# Side-chain swaps in a minibinder against ArsD

The binder covered a mixed surface on ArsD, the arsenical resistance operon trans-acting repressor from Eubacteriales. Largely hydrophobic side chains from the target's helices and strands lay beside loops carrying charged and polar groups.

Target sequence: MGQKLIEIFNLEQAGDQSSKGSCCQSNCGCGSTQSLTIDELVTRFTEKYNRDTEIKVYDITNNNKKEFIDKLNTVFTNNKEKLQISEPNLDFILSKVCPLITVDGRIIGVKTYPDEEELYDAVMTGKKIPTKPNCC

Starting binder sequence: QSLQELLKKAKGEKRIVVIQLIYLLQFLRRWRREAGEGEEAEEAEEKEEREIVSFAQDYLSSQ

Modelled complex:
Amino acid sequence: MGQKLIEIFNLEQAGDQSSKGSCCQSNCGCGSTQSLTIDELVTRFTEKYNRDTEIKVYDITNNNKKEFIDKLNTVFTNNKEKLQISEPNLDFILSKVCPLITVDGRIIGVKTYPDEEELYDAVMTGKKIPTKPNCC
Amino acid sequence: QSLQELLKKAKGEKRIVVIQLIYLLQFLRRWRREAGEGEEAEEAEEKEEREIVSFAQDYLSSQ
Repeated sequence: MGQKLIEIFNLEQAGDQSSKGSCCQSNCGCGSTQSLTIDELVTRFTEKYNRDTEIKVYDITNNNKKEFIDKLNTVFTNNKEKLQISEPNLDFILSKVCPLITVDGRIIGVKTYPDEEELYDAVMTGKKIPTKPNCC
Repeated sequence: QSLQELLKKAKGEKRIVVIQLIYLLQFLRRWRREAGEGEEAEEAEEKEEREIVSFAQDYLSSQ
């Protein structure tokens, strides 16, 4: 029907748990307003905008690694990008592009943690979300 | 120590990996431009390029 499919390619291991130190202590950690985790985003988005959209989150695991890579490479090909991920550069490239967000196969976000309003606006307008890596 | 210089040194399967790293850098730069990040992104782009080059150097050195 007219439903939009949002797909999020997520890398849990690249989460914001960097042990480099001090940047989380005073600003980032205390003020969760800087970015949502993907789980929090999906929860808030679903509660607020549950009518015309469907969200699927793909988390890479050892059991689904090939399928995850194949889906993501198809996204790049369909978006006219030459980049193709394979095992030797997998972890590195994923750390640079994930979370990657598509709407009906079109890339709208790269290495970004939007809030639910930013995501909805991008989904409905086709607008691209700026890169927003997690703090810390 | 650019990716193009590293590509000239790479052979076989290692060359393919370096080519994909070049495509990665091009993709990230284009994305930032298209998403309206322009001027603000210069410091991040420089850091990303350094990290990509470093990964490529380490990969080519692994034998």

The 63-residue minibinder met this surface with its second and third helices. All swaps were in the binder, and residues numbered above 63 belong to the target. Each mutant was made from the best design so far and compared with it. Structures and binding effects alike were computed, not measured, and may be mistaken.

## The charged contacts and target F92

R30M in helix 2 and E51D in helix 3 were together predicted to be neutral, and the starting design stayed. Binder R30 had formed a salt bridge with target E81, whereas the uncharged methionine found no lasting partner. The shorter D51 kept both the packing and the salt bridge against target K96. The bridge to E81 therefore seemed dispensable in this setting.

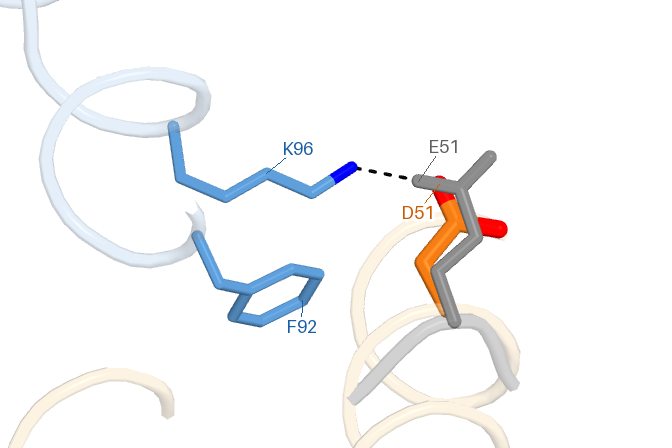
E51D beside target F92 and K96, with the old side chain gray, the new one orange and target residues blue. Only one of the repeated predictions is pictured each time, with dashes for its possible hydrogen bonds; the description keeps to bonds found in a majority of the models.

With E51A and I52L, both in helix 3, the modelled interaction got weaker, and neither swap was kept. Alanine had no carboxylate to pair with target K96 and only grazed that residue and F92. L52 lay against target F92 as isoleucine had, but binder L24 lost contact with the ring. Either the missing charge pair or the altered packing could have been responsible.

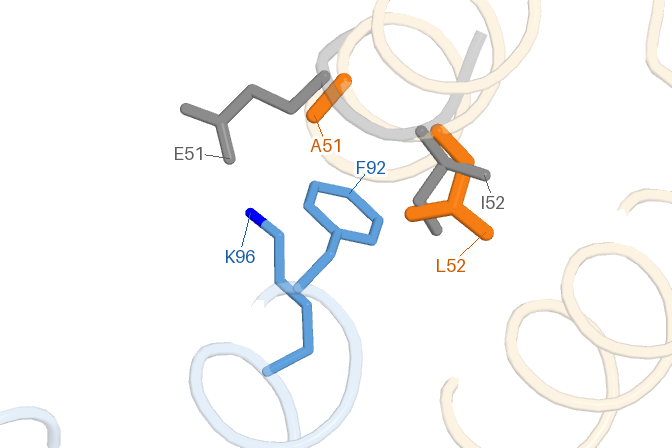
E51A and I52L with target F92 and K96.

## The target's strands and the flanking prolines

The mutant combining W31Y in helix 2 with F55W in helix 3 was predicted to be beneficial and became the best design so far. Y31 retained the tryptophan's packing against target I107, I108, G109, V110 and K128, reached T131, and added hydrogen bonds to the backbone of I108, G109 and I129. A tyrosine hydroxyl can both donate and accept, which may suit this exposed backbone.

The larger W55 added target P88 to the phenylalanine's contacts with N89 and F92. Elsewhere, binder R32 gained a hydrogen bond to T131, and E34 and A35 settled against K128, although L24 lost F92. Neither swap could be credited alone.

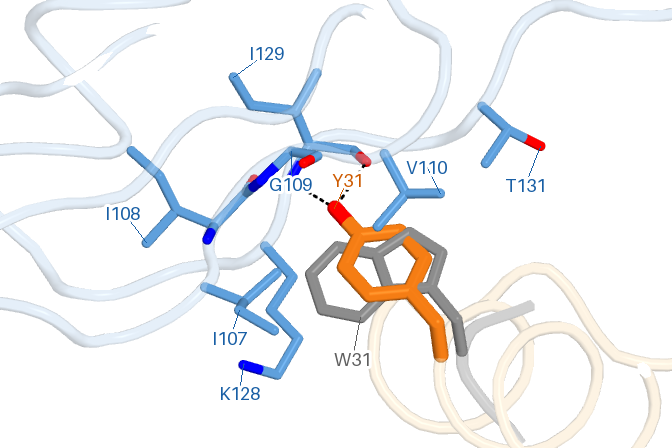
W31Y among target I107 to V110, K128, I129 and T131.

L28Y in helix 2 and Y59W in helix 3 left the modelled interaction about as strong as before and were not kept. Where L28 had only brushed the target, tyrosine rested against K96 and V110 and hydrogen-bonded to the K96 backbone. Binder E48 also gained a salt bridge to K96. W59 stayed on target P88, but W55 lost that contact, so gains and losses may have cancelled.

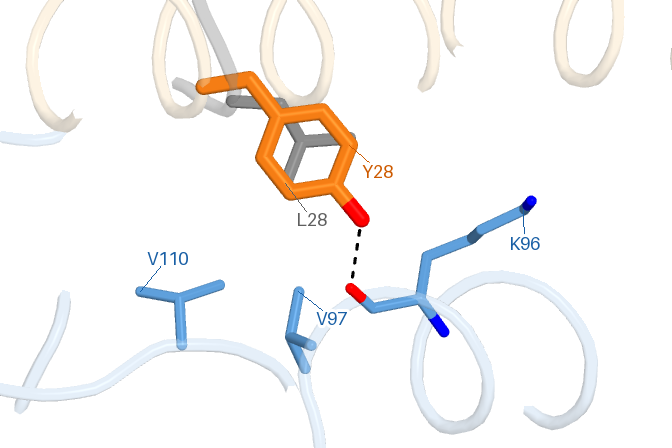
L28Y near target K96, V97 and V110.

Three helix 3 swaps, E37Q, K47R and I52M, improved the modelled interface, and all were carried forward. Q37 preserved the glutamate's hydrogen bonds to target T131 and its packing on P130, but no longer packed against T131. Position 47 had no persistent target contact before or after, and M52 took the isoleucine's place against target F92. Binder R32 lost its hydrogen bond to T131. These contacts did not explain the gain.

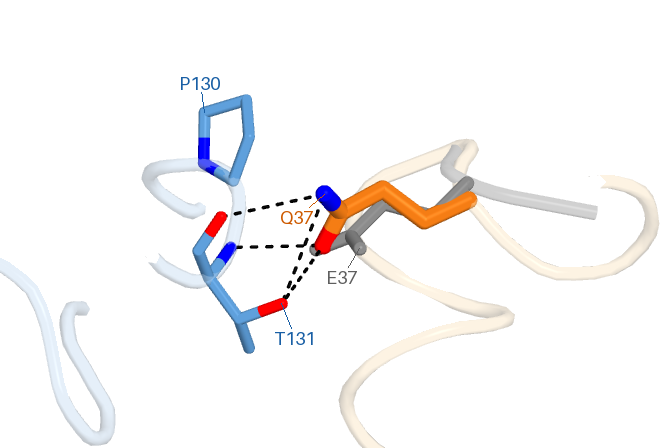
E37Q beside target P130 and T131.

## Helix 2 along the hydrophobic surface

After V17T and L21Y in helix 2, the modelled interface deteriorated sharply, and the mutant was dropped. V17 had lain against target P88 and N89, with a backbone hydrogen bond to N89, while L21 had touched F92. The mutant could not be placed reliably on the target, so its contacts were unknown. A hydroxyl at 17 or a bulky ring at 21 may have fitted this patch poorly.

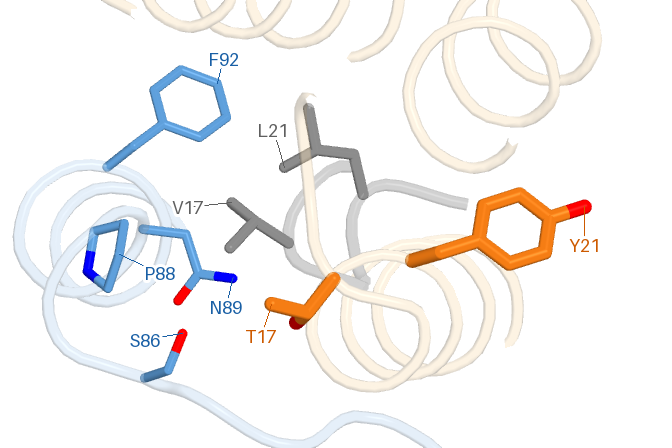
V17T and L21Y laid onto the earlier design's pose, near target S86, P88, N89 and F92.

The helix 2 pair L21I and R32K was predicted to be neutral and was not adopted. Isoleucine maintained the leucine's contact with target F92, and binder L24 regained that ring. K32 packed against target T131, which the arginine by then scarcely reached. These modest additions brought no clear predicted advantage.

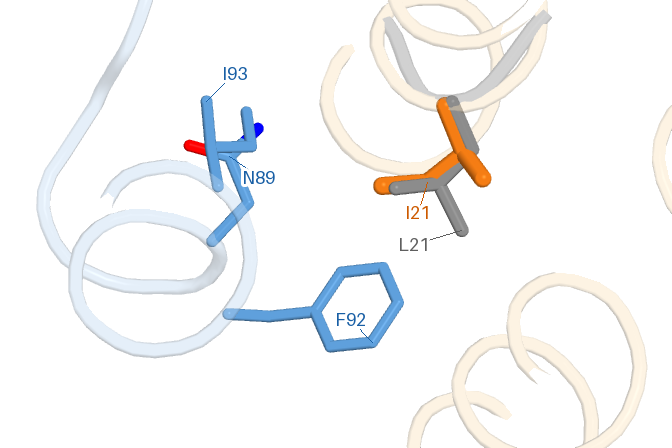
L21I with target N89, F92 and I93.

F27M in helix 2 and Q37M in helix 3 weakened the modelled interaction, so both were discarded. The F27 ring had spanned target F76, E81, V97, I107 and V110. Methionine kept F76 and E81 and picked up L83, but lost the rest. M37 lay against target P130 and T131 without the glutamine's hydrogen bonds.

Binder Y31 also lost its hydrogen bond to G109 and its packing on T131, and V17 lost its hydrogen bond to N89. Poorer hydrophobic filling and missing polar contacts were both plausible causes.

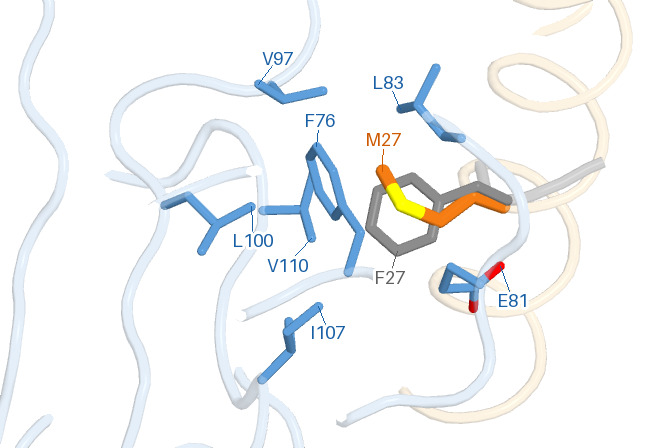
F27M among target F76, E81, L83, V97, I107 and V110.

With Q20N and L21I in helix 2, the modelled interaction got stronger, giving a new best design so far. The shorter N20 amide still packed against target Q84 and hydrogen-bonded to its backbone. I21 touched target I93 as well as F92, while binder L24 regained F92 and F27 added L83, suggesting a snugger fit along the helix. The earlier neutral pair containing L21I hinted that N20 or the combination mattered, but no mutant isolated either swap.

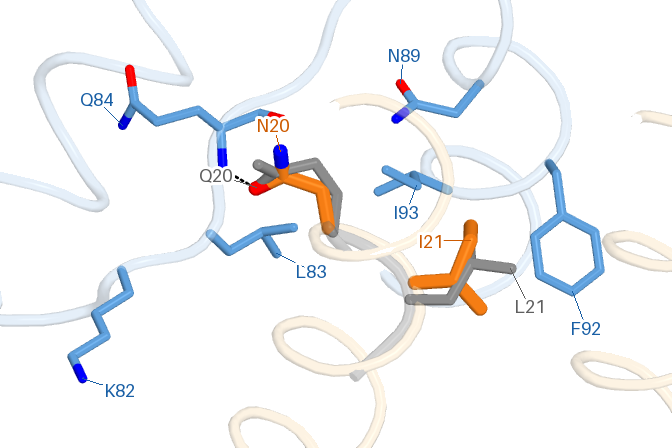
Q20N and L21I beside target K82, L83, Q84, N89, F92 and I93.

## The periphery of helix 3

A44M in helix 3 and Q63N in the terminal loop were predicted to be neutral, and the best design so far stood. Neither position engaged the target consistently with either side chain, which probably explained the lack of effect. Binder Y31 lost its packing on target T131 and Q37 lost a hydrogen bond to it, at no evident cost.

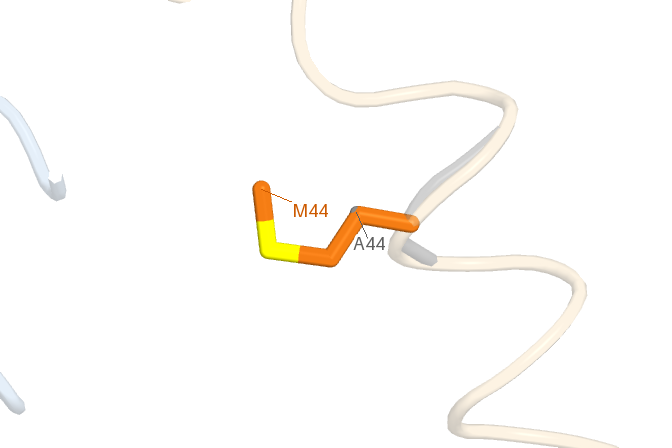
A44M, with no target residue close enough to be drawn.

Introducing E48D and Y59F into helix 3 made little difference to the modelled interaction, and neither was retained. E48 had hardly reached target K96, whereas D48 packed against it and formed a salt bridge. Exposed charge pairs compete with water, which may have limited the benefit. F59 remained on target P88, so that contact apparently did not need the tyrosine hydroxyl.

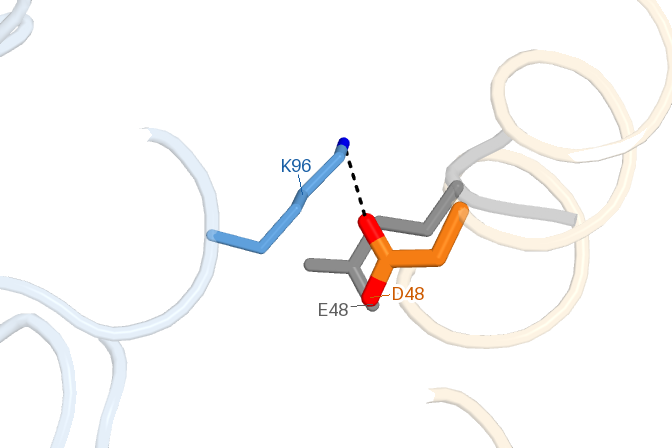
E48D next to target K96.

## The aromatic contacts and the patch around target K96

The modelled interface deteriorated with F27M and Y31T in helix 2 plus Q37M in helix 3, and the mutant was set aside. M27 held target F76, E81, L83 and V97 but lost the strand residues I107 and V110. The small T31 touched only V110 and made none of the tyrosine's backbone hydrogen bonds. M37 again packed without hydrogen-bonding to T131. A new contact between binder A35 and target P130 apparently could not offset these losses.

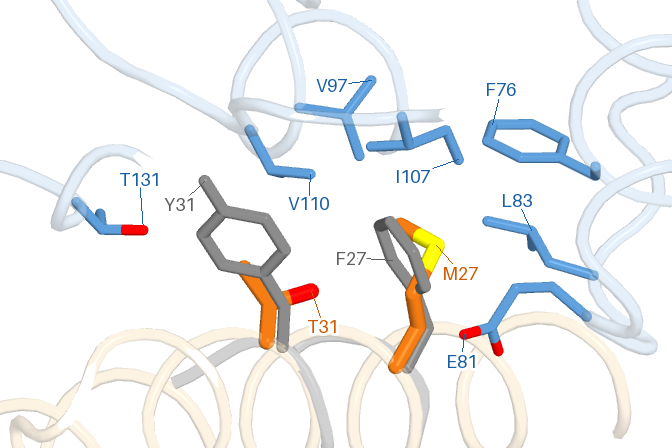
F27M and Y31T with target F76, E81, L83, V97, I107, V110 and T131.

E48D, E51D and S54A, all in helix 3, were predicted to be neutral and were not carried forward. D48 again gained packing and a salt bridge with target K96. D51 preserved the glutamate's bridge and added packing against F92 and K96, while position 54 remained without a stable contact. A second acid aimed at the same lysine seemed to add little.

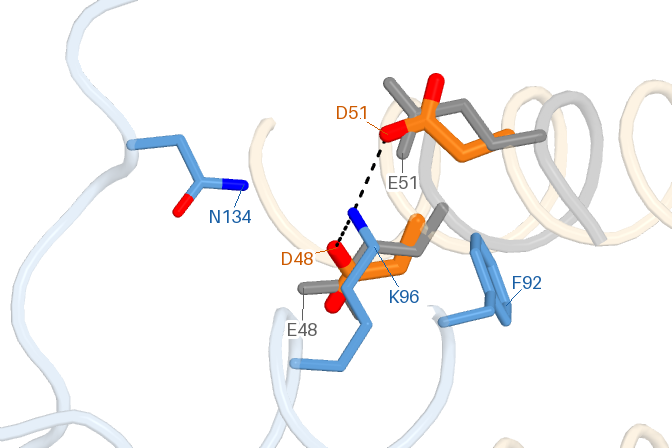
E51D and E48D near target F92, K96 and N134.

I21V in helix 2 with M52Q in helix 3 was predicted to be strongly deleterious, and the pair was dropped. Valine, one carbon smaller than isoleucine, lost target I93 and only skimmed F92. Q52 still touched F92, but put a polar amide where methionine had offered a nonpolar surface. Binder Y31 also lost its packing on T131. Poorer hydrophobic cover around F92 was a likely cause, though the two effects were not separated.

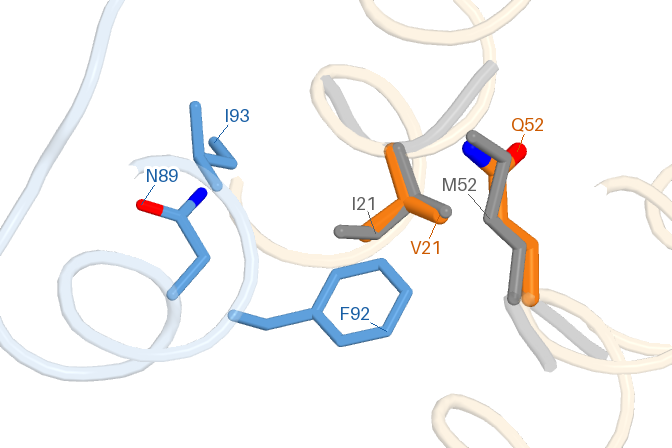
I21V and M52Q beside target N89, F92 and I93.

When F27M in helix 2 was paired with W55Y in helix 3, the modelled interaction got much weaker, and neither was kept. M27 once more lost target I107 and V110. Y55 stayed on F92 and hydrogen-bonded to the P88 backbone, but gave up the tryptophan's packing on P88 and N89. Binder V17 lost its contacts with N89, and N20 shifted its packing from Q84 to L83. The new hydrogen bond seemed a poor exchange for broad aromatic coverage.

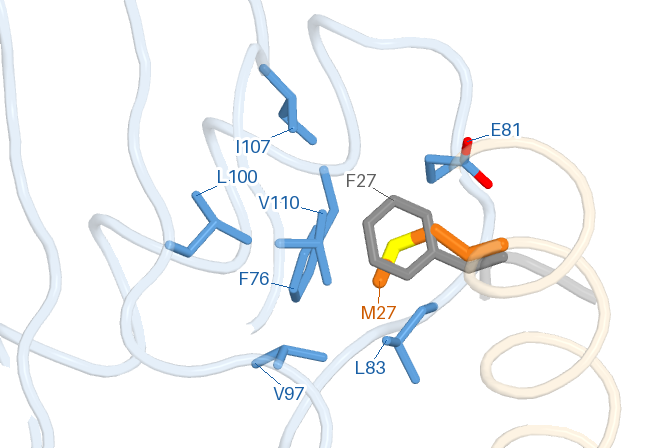
F27M with target F76, L83, V97, L100, I107 and V110.

F27W, L28F and R30Y, all in helix 2, made the modelled interface deteriorate greatly and were discarded. W27 kept all the phenylalanine's partners and added target L100, while F28 pressed against K96 and V97, which leucine had only grazed. Y30 lost the salt bridge to E81, and binder L24 lost F92. That bridge had been lost without penalty in the R30M mutant, so crowding by the new rings was a possible cause, but the contacts did not establish it.

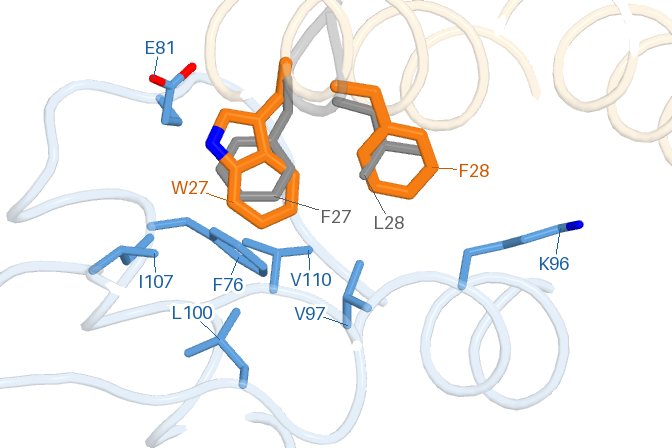
F27W and L28F among target F76, E81, K96, V97, L100, I107 and V110.

## The whole interface

The best design overall carried Q20N, L21I, W31Y, E37Q, K47R, I52M and F55W. Its modelled interaction was far stronger than that of the starting design, and its interface was predicted with confidence.

Final binder sequence: QSLQELLKKAKGEKRIVVINIIYLLQFLRRYRREAGQGEEAEEAEEREEREMVSWAQDYLSSQ

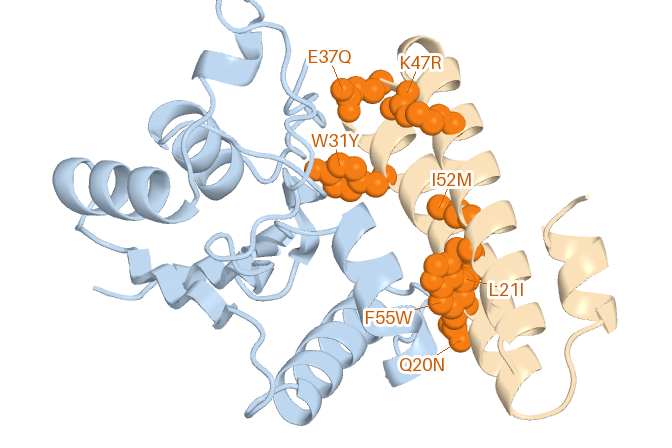
The final complex, with the target pale blue, the binder pale orange and side chains that differ from the start as orange spheres.

The predictions favored a binder built around three aromatic side chains. F27 linked the target's helical F76 and V97 to its strand residues I107 and V110. Y31 combined ring packing with hydrogen bonds to the backbone of target I108, G109 and I129, and W55 covered target P88, N89 and F92. Nonpolar binder residues V17, I21, L24 and M52 filled in around target P88, F92 and I93, with Y23 against K82 and L83 and an aromatic ring at 59 against P88.

At the edges, the favored design used amides at binder positions 20 and 37 to hydrogen-bond with target Q84 and T131, E34 to pair with K128, and an acid at 51 to pair with K96, where either length was tolerated. Extra salt bridges to K96 brought no predicted gain.

The predictions argued against methionine at 27 or 37, a small residue at 31, removing the acid at 51, smaller or more polar side chains around target F92, and several new bulky rings together in helix 2. Because swaps always came in groups, these position-by-position preferences remained inferences.